# Editing a minibinder against a Lokiarchaeota YbjN domain protein

The surface this binder covers is a long, largely hydrophobic stretch of helices, strands and loops, bordered by charged residues. It belongs to a YbjN domain-containing protein from a Candidatus Lokiarchaeota archaeon.

Target sequence: MSENEDVNVDLDEVYDKVLGFIKTLKPPKIHEFKEDYKIVIPFNYKFPNNETITLNVDARLSKRWIQIKALIILKQSLPDMENLEQALHKKMLQDNFKFAEVTYSIDDTGNIFAEADMPVNTDFNNFKSEFVSIVFALDNFFKNIIPSVSKEIKSKDTYESSMYT

Starting binder, 68 residues: MTEEELQARFERALRNGMDIYLALLDYMAARHRQIRRAAEADDDVTAMDWVRAIDPGAEEDYKERFKR

Here is the predicted structure of the unmutated complex.
Amino acid sequence: MSENEDVNVDLDEVYDKVLGFIKTLKPPKIHEFKEDYKIVIPFNYKFPNNETITLNVDARLSKRWIQIKALIILKQSLPDMENLEQALHKKMLQDNFKFAEVTYSIDDTGNIFAEADMPVNTDFNNFKSEFVSIVFALDNFFKNIIPSVSKEIKSKDTYESSMYT
Amino acid sequence: MTEEELQARFERALRNGMDIYLALLDYMAARHRQIRRAAEADDDVTAMDWVRAIDPGAEEDYKERFKR
């Protein structure tokens, strides 16, 4: 019964609608992959140390869902450091509690993402709110999560060292 | 520079007293550039510049949320 309601959704209409929303937001650049029902929006992101990286925000469209998915960092881009990944995952889960619309996640390889899903009947204001929330999740990861994890790792090293004096 | 060389640079930075946060950012930026294709984004506009332009005040709302 519910699957029959999805059969009437025209995926090309969903694509055109979401592309219209994205164009209205005027991001710096838009890459269309209509054959895959995917739109990619690359953003430059500036670290506090003035290094700049490019972060892609993908919109992936289906008959039922508009998925916004942004790769934050590949697992292979994390240094080998004791407790780093575990502390990152814990803080990501804690911060998921603070977001209304966005979730931090990992894939099967351990790559870190920010994700938002919404129904295809979503309006522009909800789409904008979720899209902006993805950018805030990217910013929160590098400006708040990484330093919080760094402090936790430093505190563990100090405490453990004092135990052997 | 190889992954092993970047890892050694990261470890050396920590031994020399570099802040862990800054060392992590340095390593992640270097690895990101090695692995990913060149950016096609406009270099003059960052994600946060864009948010501030399209949704004034949203950043302040998120800062309040994360202070709690």

The binder's second helix lies across target Phe47, Ile73, Pro79 and Ile146. Its third and fourth helices cover another patch, around target Phe43, Val135 and Phe136.

All structures and outcomes here come from computer prediction, and none is confirmed by experiment. Each mutant is made from, and compared with, the best design so far, called the template. Edited residues always belong to the binder.

## 1. Arg36 to Glu, Glu40 to Ala

Arg36, on the second helix, grazes target Thr54, Asn56 and Leu71, and Glu40, in the following loop, rests on target His31. Predicted binding is essentially unchanged. Both replacements make only glancing contacts, so the His31 contact appears dispensable.

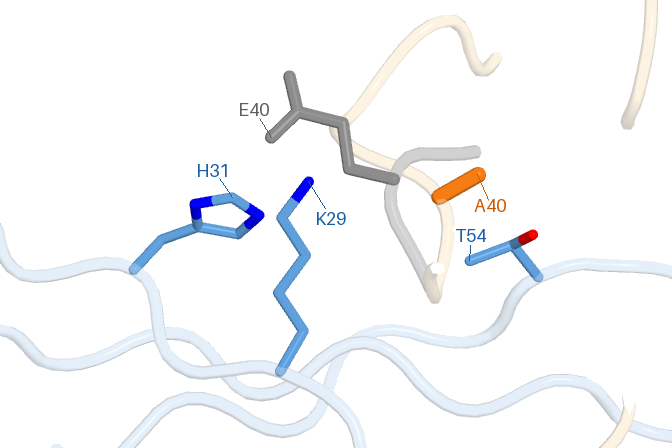
Glu40 to Ala near target Lys29, His31 and Thr54, with the old side chain gray, the new one orange and target residues blue. Throughout, dashed lines are the polar contacts of just the one model drawn; the discussion ignores those that don't recur across predictions.

## 2. Glu3 to Ile, Ala29 to Ser

Glu3, on the first helix, brushes target Gln76, while Ala29, on the second, sits against target Phe47 and Glu51. The calculation has no real preference. Ile3 makes no lasting contact, and serine, nearly as small as alanine, keeps the same partners.

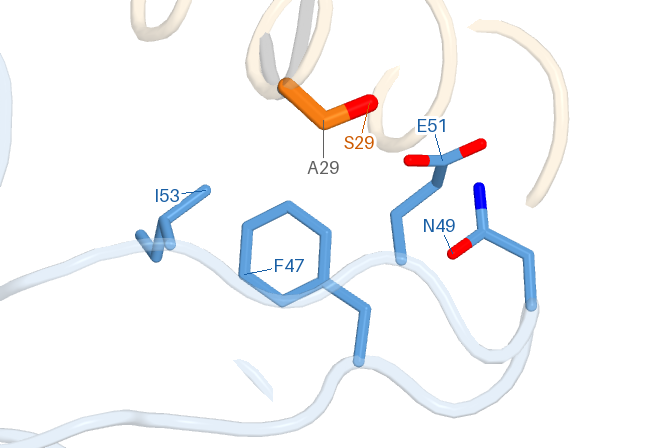
Ala29 to Ser beside target Phe47, Glu51 and Ile53.

## 3. Ala39 to Ile, Asp43 to Asn

Both lie in the central loop, where Ala39 has no steady partner and Asp43 skims target Asn44. Predicted binding stays level. Asn43 behaves like the aspartate, and Ile39 reaches target His31, Phe33 and Val40, so extra hydrophobic contact does not automatically help.

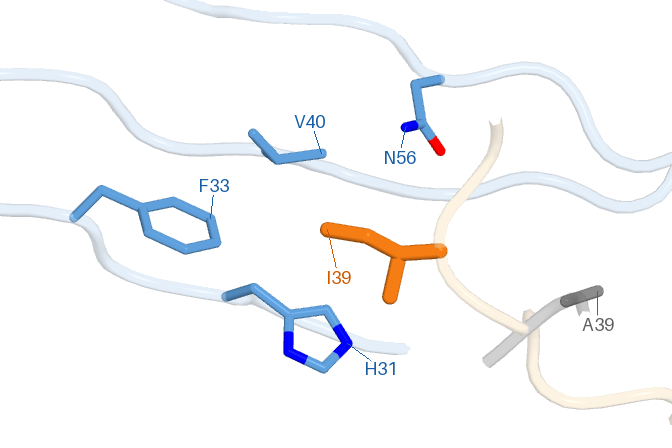
Ala39 to Ile near target His31, Phe33 and Val40, with the old binder laid onto the new pose.

## 4. Leu24 to Asn, Tyr27 to Phe, Arg36 to Leu

Along the second helix, Leu24 nestles among target Pro79, Leu84 and Ile146, Tyr27 covers target Ser77 to Pro79, and Arg36 is peripheral. The mutant is strongly disfavored by the calculation, which cannot place it reliably. A polar amide in Leu24's greasy site is the likeliest cause, though the edits are not separated.

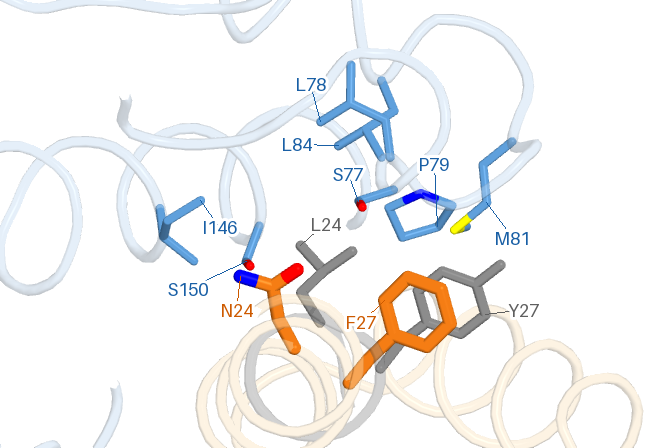
Tyr27 to Phe and Leu24 to Asn near target Leu78, Pro79, Leu84 and Ile146.

## 5. Ile20 to Leu, Leu24 to Met, Ile35 to Val

On the same helix, Ile20 touches target Met81, Ser150 and Lys154, Leu24 fills its hydrophobic site, and Ile35 meets target Leu74 and Gln76. Predicted binding holds steady. Leu20 trades Lys154 for target Ile153, Met24 keeps target Leu84 and Ile146, and Val35 keeps both partners. These sites seem to tolerate modest reshaping if they stay nonpolar.

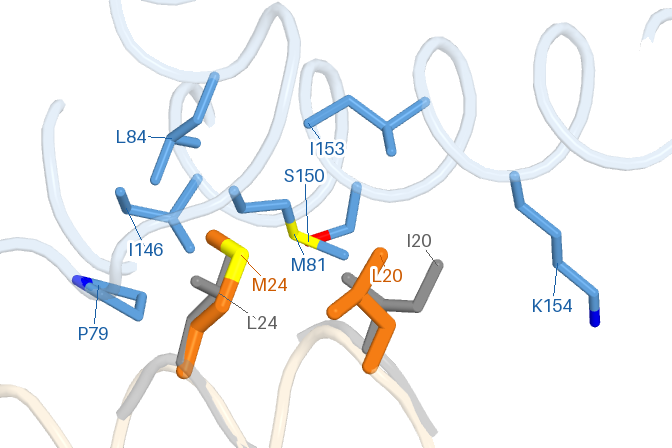
Leu24 to Met and Ile20 to Leu among target Met81, Leu84, Ile146 and Ile153.

## 6. Arg33 to Asn, Glu40 to Lys, Val51 to Tyr

Arg33 forms a salt bridge with target Glu51, Glu40 leans on target His31, and Val51, on the third helix, contacts target Val132, Val135 and Phe136. The calculation rates the mutant about equal. Asn33 loses the bridge but retains a hydrogen bond to the target's Thr52 backbone, Lys40 contributes little contact, and Tyr51 keeps both valines. The bridge looks optional.

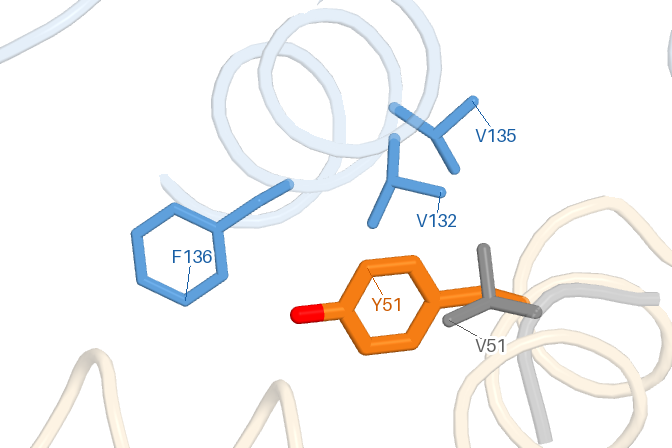
Val51 to Tyr against target Val132, Val135 and Phe136.

## 7. Ala29 to Lys, Ile54 to Leu

Ala29 faces target Phe47 and Glu51. Ile54, ending the third helix, touches target Leu25 and hydrogen-bonds through its backbone to target Lys128. Predicted binding is reduced, although Lys29 gains a salt bridge to Glu51. Lysine may crowd a tight site, or the loss of the backbone bond with Leu54 may be responsible.

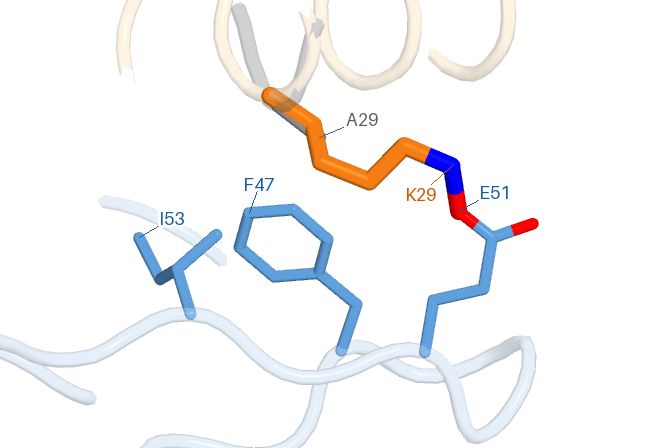
Ala29 to Lys beside target Phe47, Glu51 and Ile53.

## 8. Tyr21 to Leu, Trp50 to Lys

Tyr21 lies on target Ile146 and Pro147, hydrogen-bonding to the target's Phe142 backbone and Ser150. Trp50, on the third helix, is surrounded by target Leu25, Pro27, Pro28, Phe43, Phe131 and Val135, and bonds to the nearby backbone. This pair is disfavored by the calculation. Leu21 loses the hydrogen bonds, and Lys50 keeps only target Phe43 and a bond to the Lys26 backbone. A slender, charged chain is probably a poor substitute for an indole in this pocket, but either edit could contribute.

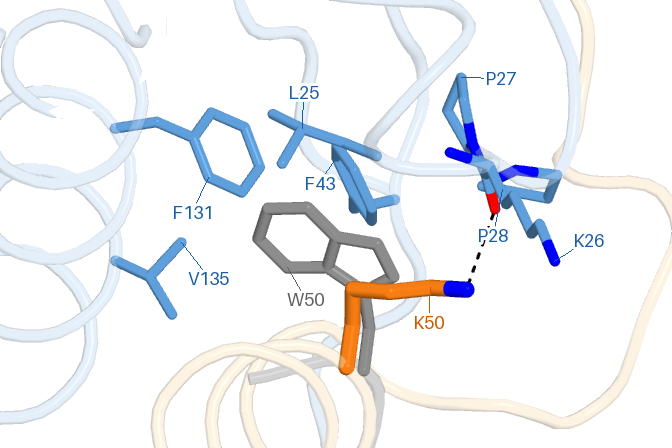
Trp50 to Lys among target Leu25, Pro27, Phe43, Phe131 and Val135.

## 9. Ala39 to Pro, Thr46 to Gly

In the central loop, Ala39 is unengaged and Thr46 skims target Asn44 and Lys46. Predicted binding is improved, and this mutant becomes the template. Neither new residue does more than graze the target, although binder Tyr21 gains target Pro48 and binder Arg37 gains target Leu74. Since proline restricts a backbone and glycine frees it, loop shape is a plausible explanation.

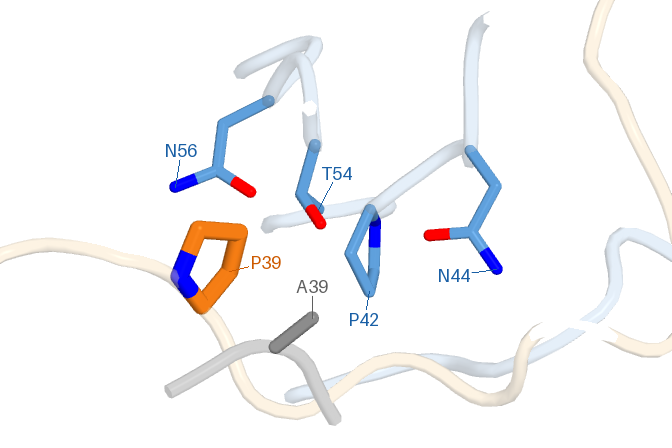
Ala39 to Pro near target Pro42, Thr54 and Asn56.

## 10. Asp42 to Asn, Tyr62 to Arg

Loop residue Asp42 now pairs with target Lys29, and Tyr62, on the fourth helix, rests on target Phe136 and Asn140. Predicted binding barely moves. Asn42 gives up its salt bridge, while Arg62 stays on Phe136 and forms one with target Asp139. The changes may cancel, or both may be minor.

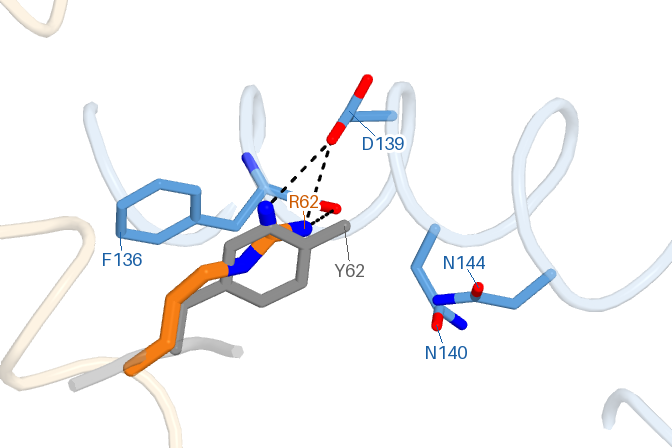
Tyr62 to Arg beside target Phe136, Asp139 and Asn140.

## 11. Tyr27 to Phe, Ala58 to Gly

Tyr27 covers target Ser77 to Pro79, and Ala58, on the fourth helix, touches target Phe136. The calculation is indifferent. Gly58 loosens its contact, while Phe27 keeps its partners, suggesting that the hydroxyl is unnecessary and that mutant 4 suffered from its other edits.

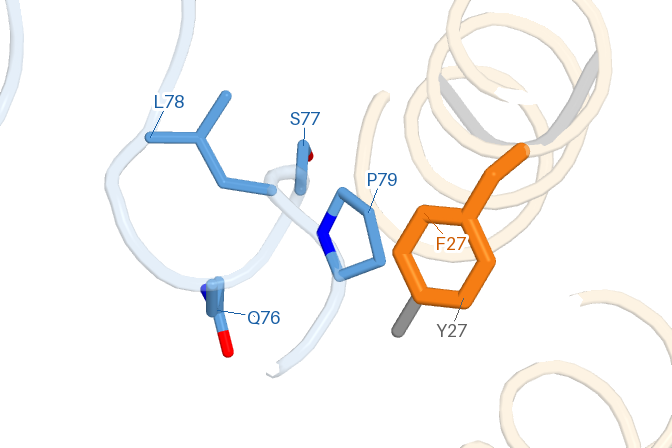
Tyr27 to Phe over target Ser77, Leu78 and Pro79.

## 12. Ile20 to Leu, Arg33 to His

Ile20 sits by target Met81, Ser150 and Lys154, and Arg33 bridges to target Glu51. Predicted binding is about the same. Leu20 again reaches target Ile153, and His33 keeps the bond to the target's Thr52 backbone. Once more, the salt bridge seems expendable.

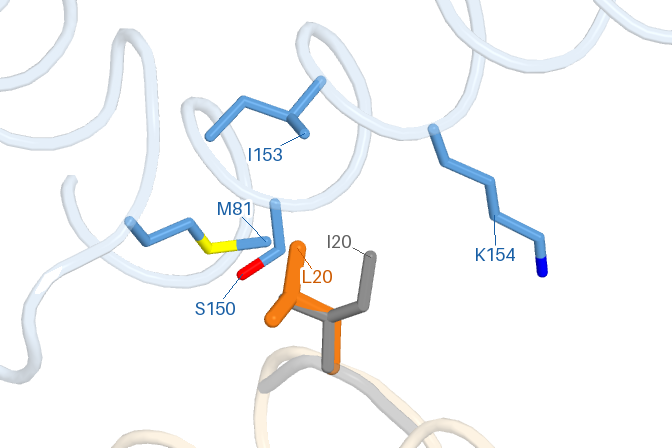
Ile20 to Leu near target Met81, Ser150, Ile153 and Lys154.

## 13. Arg37 to Gly, Arg65 to Glu

Arg37, opening the central loop, contacts target Leu74, and Arg65, on the fourth helix, brushes target Lys98 to Ala100. The calculation favors this mutant, making it the new template. Neither replacement has a steady partner, but binder Pro39 settles on target Thr52 and the backbone of binder Glu40 bonds to target Thr54. Glycine may let the loop lie better against this strand.

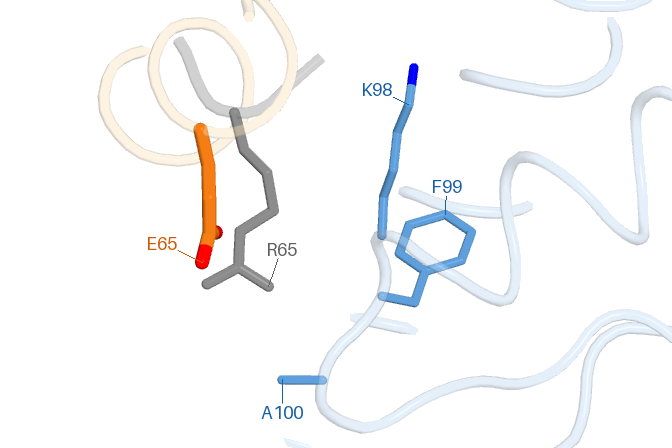
Arg65 to Glu near target Lys98, Phe99 and Ala100.

## 14. Gln7 to Tyr, Ala29 to Val, Ala58 to Trp

Gln7, on the first helix, bonds to the target's Asp80 backbone, Ala29 abuts target Phe47 and Glu51, and Ala58 meets target Phe136. Predicted binding is reduced. The larger residues keep these contacts and add others, but binder Ile20, Tyr21 and Tyr62 each lose an interaction. Added bulk, perhaps at position 29, may disturb how the helices sit.

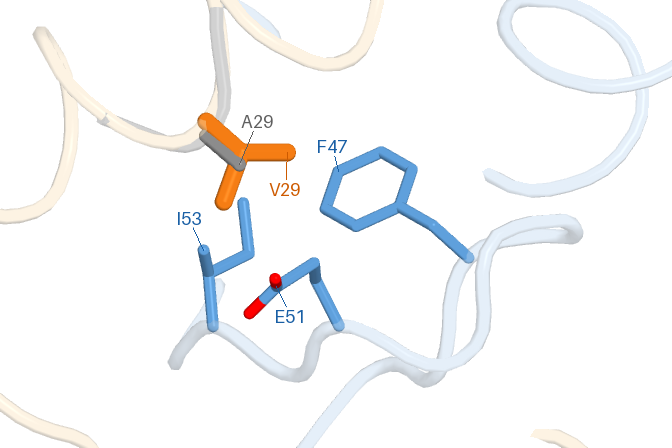
Ala29 to Val beside target Phe47, Glu51 and Ile53.

## 15. Phe10 to Pro, Leu25 to Arg, Ala29 to Gln

Phe10, on the first helix, lies on target Pro79 and Met81, while binder Leu25 and Ala29 share target Phe47. Predicted binding falls sharply, and no trustworthy pose emerges. Any edit could be responsible: proline disrupts helices, arginine brings charge to a nonpolar patch, and glutamine needs more room than alanine.

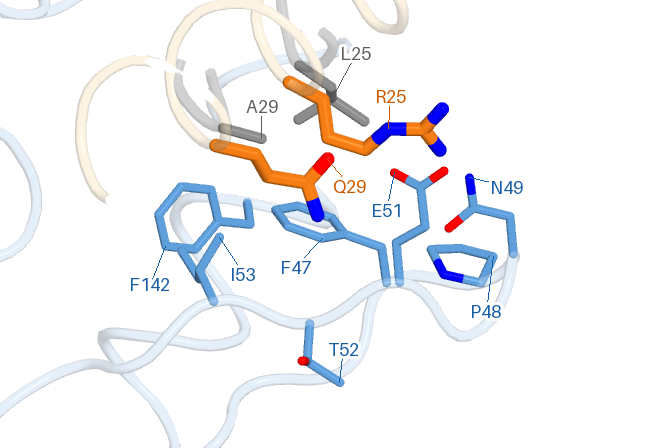
Ala29 to Gln and Leu25 to Arg near target Phe47, Pro48 and Glu51.

## 16. Phe10 to Trp, Met28 to Asn

Phe10 touches target Pro79 and Met81, and Met28 reaches from the second helix to target Ile73 and Ile146. The calculation heavily disfavors the pair. Trp10 loses Met81 and Asn28 loses Ile146. A short polar residue probably leaves the hydrophobic center underfilled, though the larger ring may also fit badly.

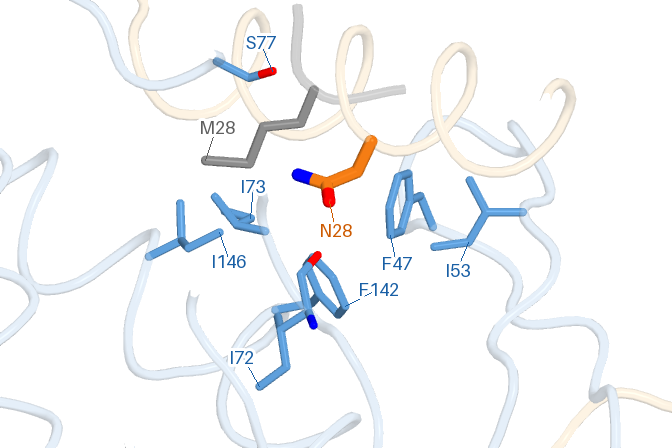
Met28 to Asn among target Ile73, Phe142 and Ile146.

## 17. Ala29 to Asp, Asp55 to His

Ala29 adjoins target Phe47 and Glu51, and Asp55, just past the third helix, lies against target Lys128. Predicted binding is reduced. Asp29 puts a negative charge beside Glu51, and His55 keeps its contact but removes one from beside Lys128. Both changes look electrostatically unhelpful, and crowding at position 29 remains possible.

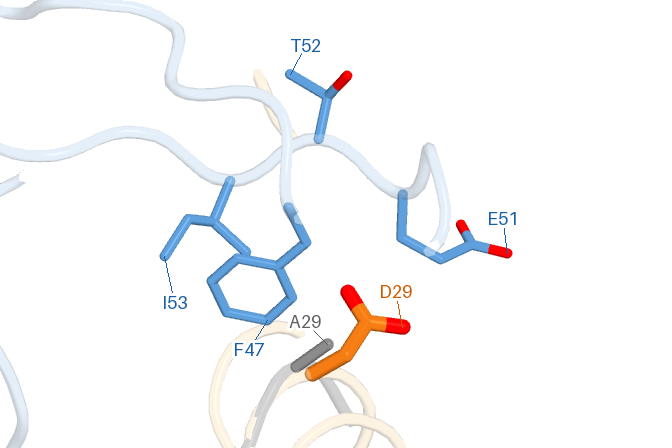
Ala29 to Asp beside target Phe47, Glu51 and Ile53.

## 18. Leu24 to His, Arg33 to Tyr, Asp44 to Arg

Leu24 sits among target Pro79, Leu84 and Ile146, Arg33 pairs with target Glu51, and loop residue Asp44 grazes target Asn44. Predicted binding is greatly reduced, and the binder shifts position. His24 retains only Pro79, Tyr33 moves to target Thr54 and Leu55, and Arg44 finds no partner. Polarity at position 24 is again the main suspect, consistent with asparagine faring badly and methionine being tolerated.

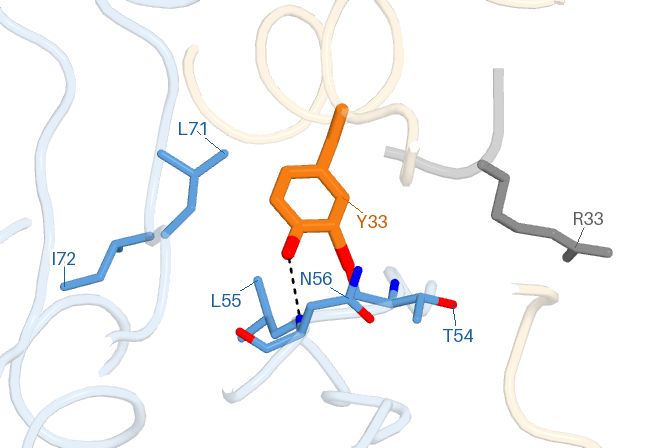
Arg33 to Tyr near target Thr54 and Leu55, with the old binder laid onto the new pose.

## 19. Arg36 to Gln, Ala47 to Ile, Glu65 to Arg

Arg36 skims target Asn56, Leu71 and Leu74, and Glu65 has no steady partner. Ala47, starting the third helix, touches target Phe43 and makes a backbone hydrogen bond with target Asn44. Predicted binding is improved, and the edits are kept. Ile47 preserves those interactions and extends to target Tyr45 and Val135, plausibly filling spare hydrophobic space. Gln36 settles on Leu74 and may share the credit. The restored Arg65 only brushes the target, hinting that Gly37 mattered more in mutant 13.

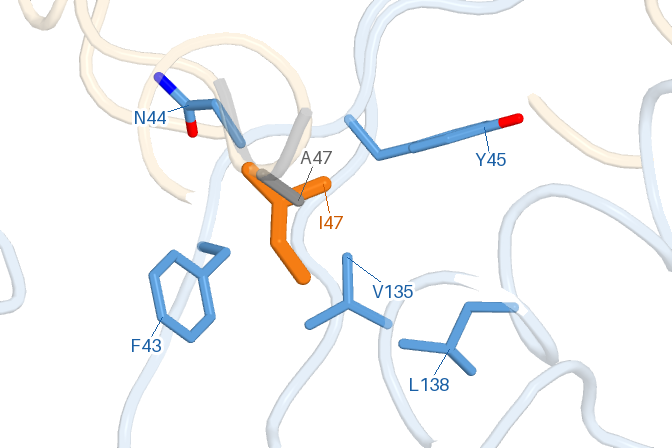
Ala47 to Ile among target Phe43, Tyr45 and Val135.

## What this target wants

Mutant 19 is the best design, with a confidently modelled interface and much better predicted binding than the start. It carries Arg36 to Gln, Arg37 to Gly, Ala39 to Pro, Thr46 to Gly and Ala47 to Ile.

Final binder: MTEEELQARFERALRNGMDIYLALLDYMAARHRQIQGAPEADDDVGIMDWVRAIDPGAEEDYKERFKR

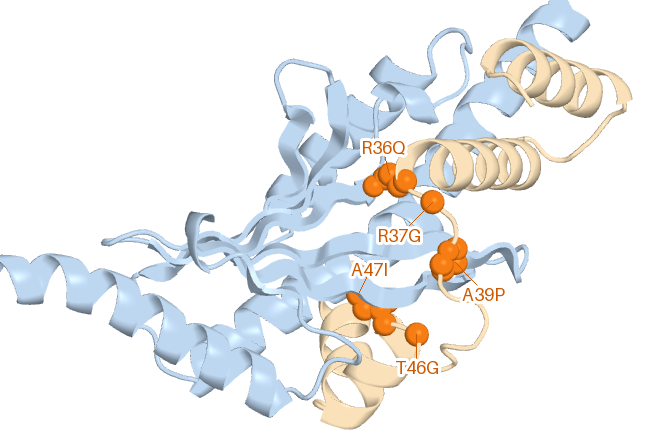
The final complex, with the target pale blue, the binder pale orange and side chains that differ from the start as orange spheres.

Because edits always came in groups, each position's role is inferred. On the binder's second helix, the predictions favor nonpolar residues at 20, 24, 25 and 28, aromatic rings at 21 and 27, and alanine or serine at 29, supported by Phe10 from the first helix. On the third helix, they favor Trp50 in the pocket around target Phe43 and Phe131, with isoleucine beside it at 47. Between these helices they favor Gly37, Pro39 and Gly46, probably for backbone shape.

The calculation disfavors mutants that put polar or charged groups into the hydrophobic sites, or anything larger than serine at 29. Salt bridges at the rim can be lost or gained with little predicted benefit or cost, and appear unable to make up for a poor fit.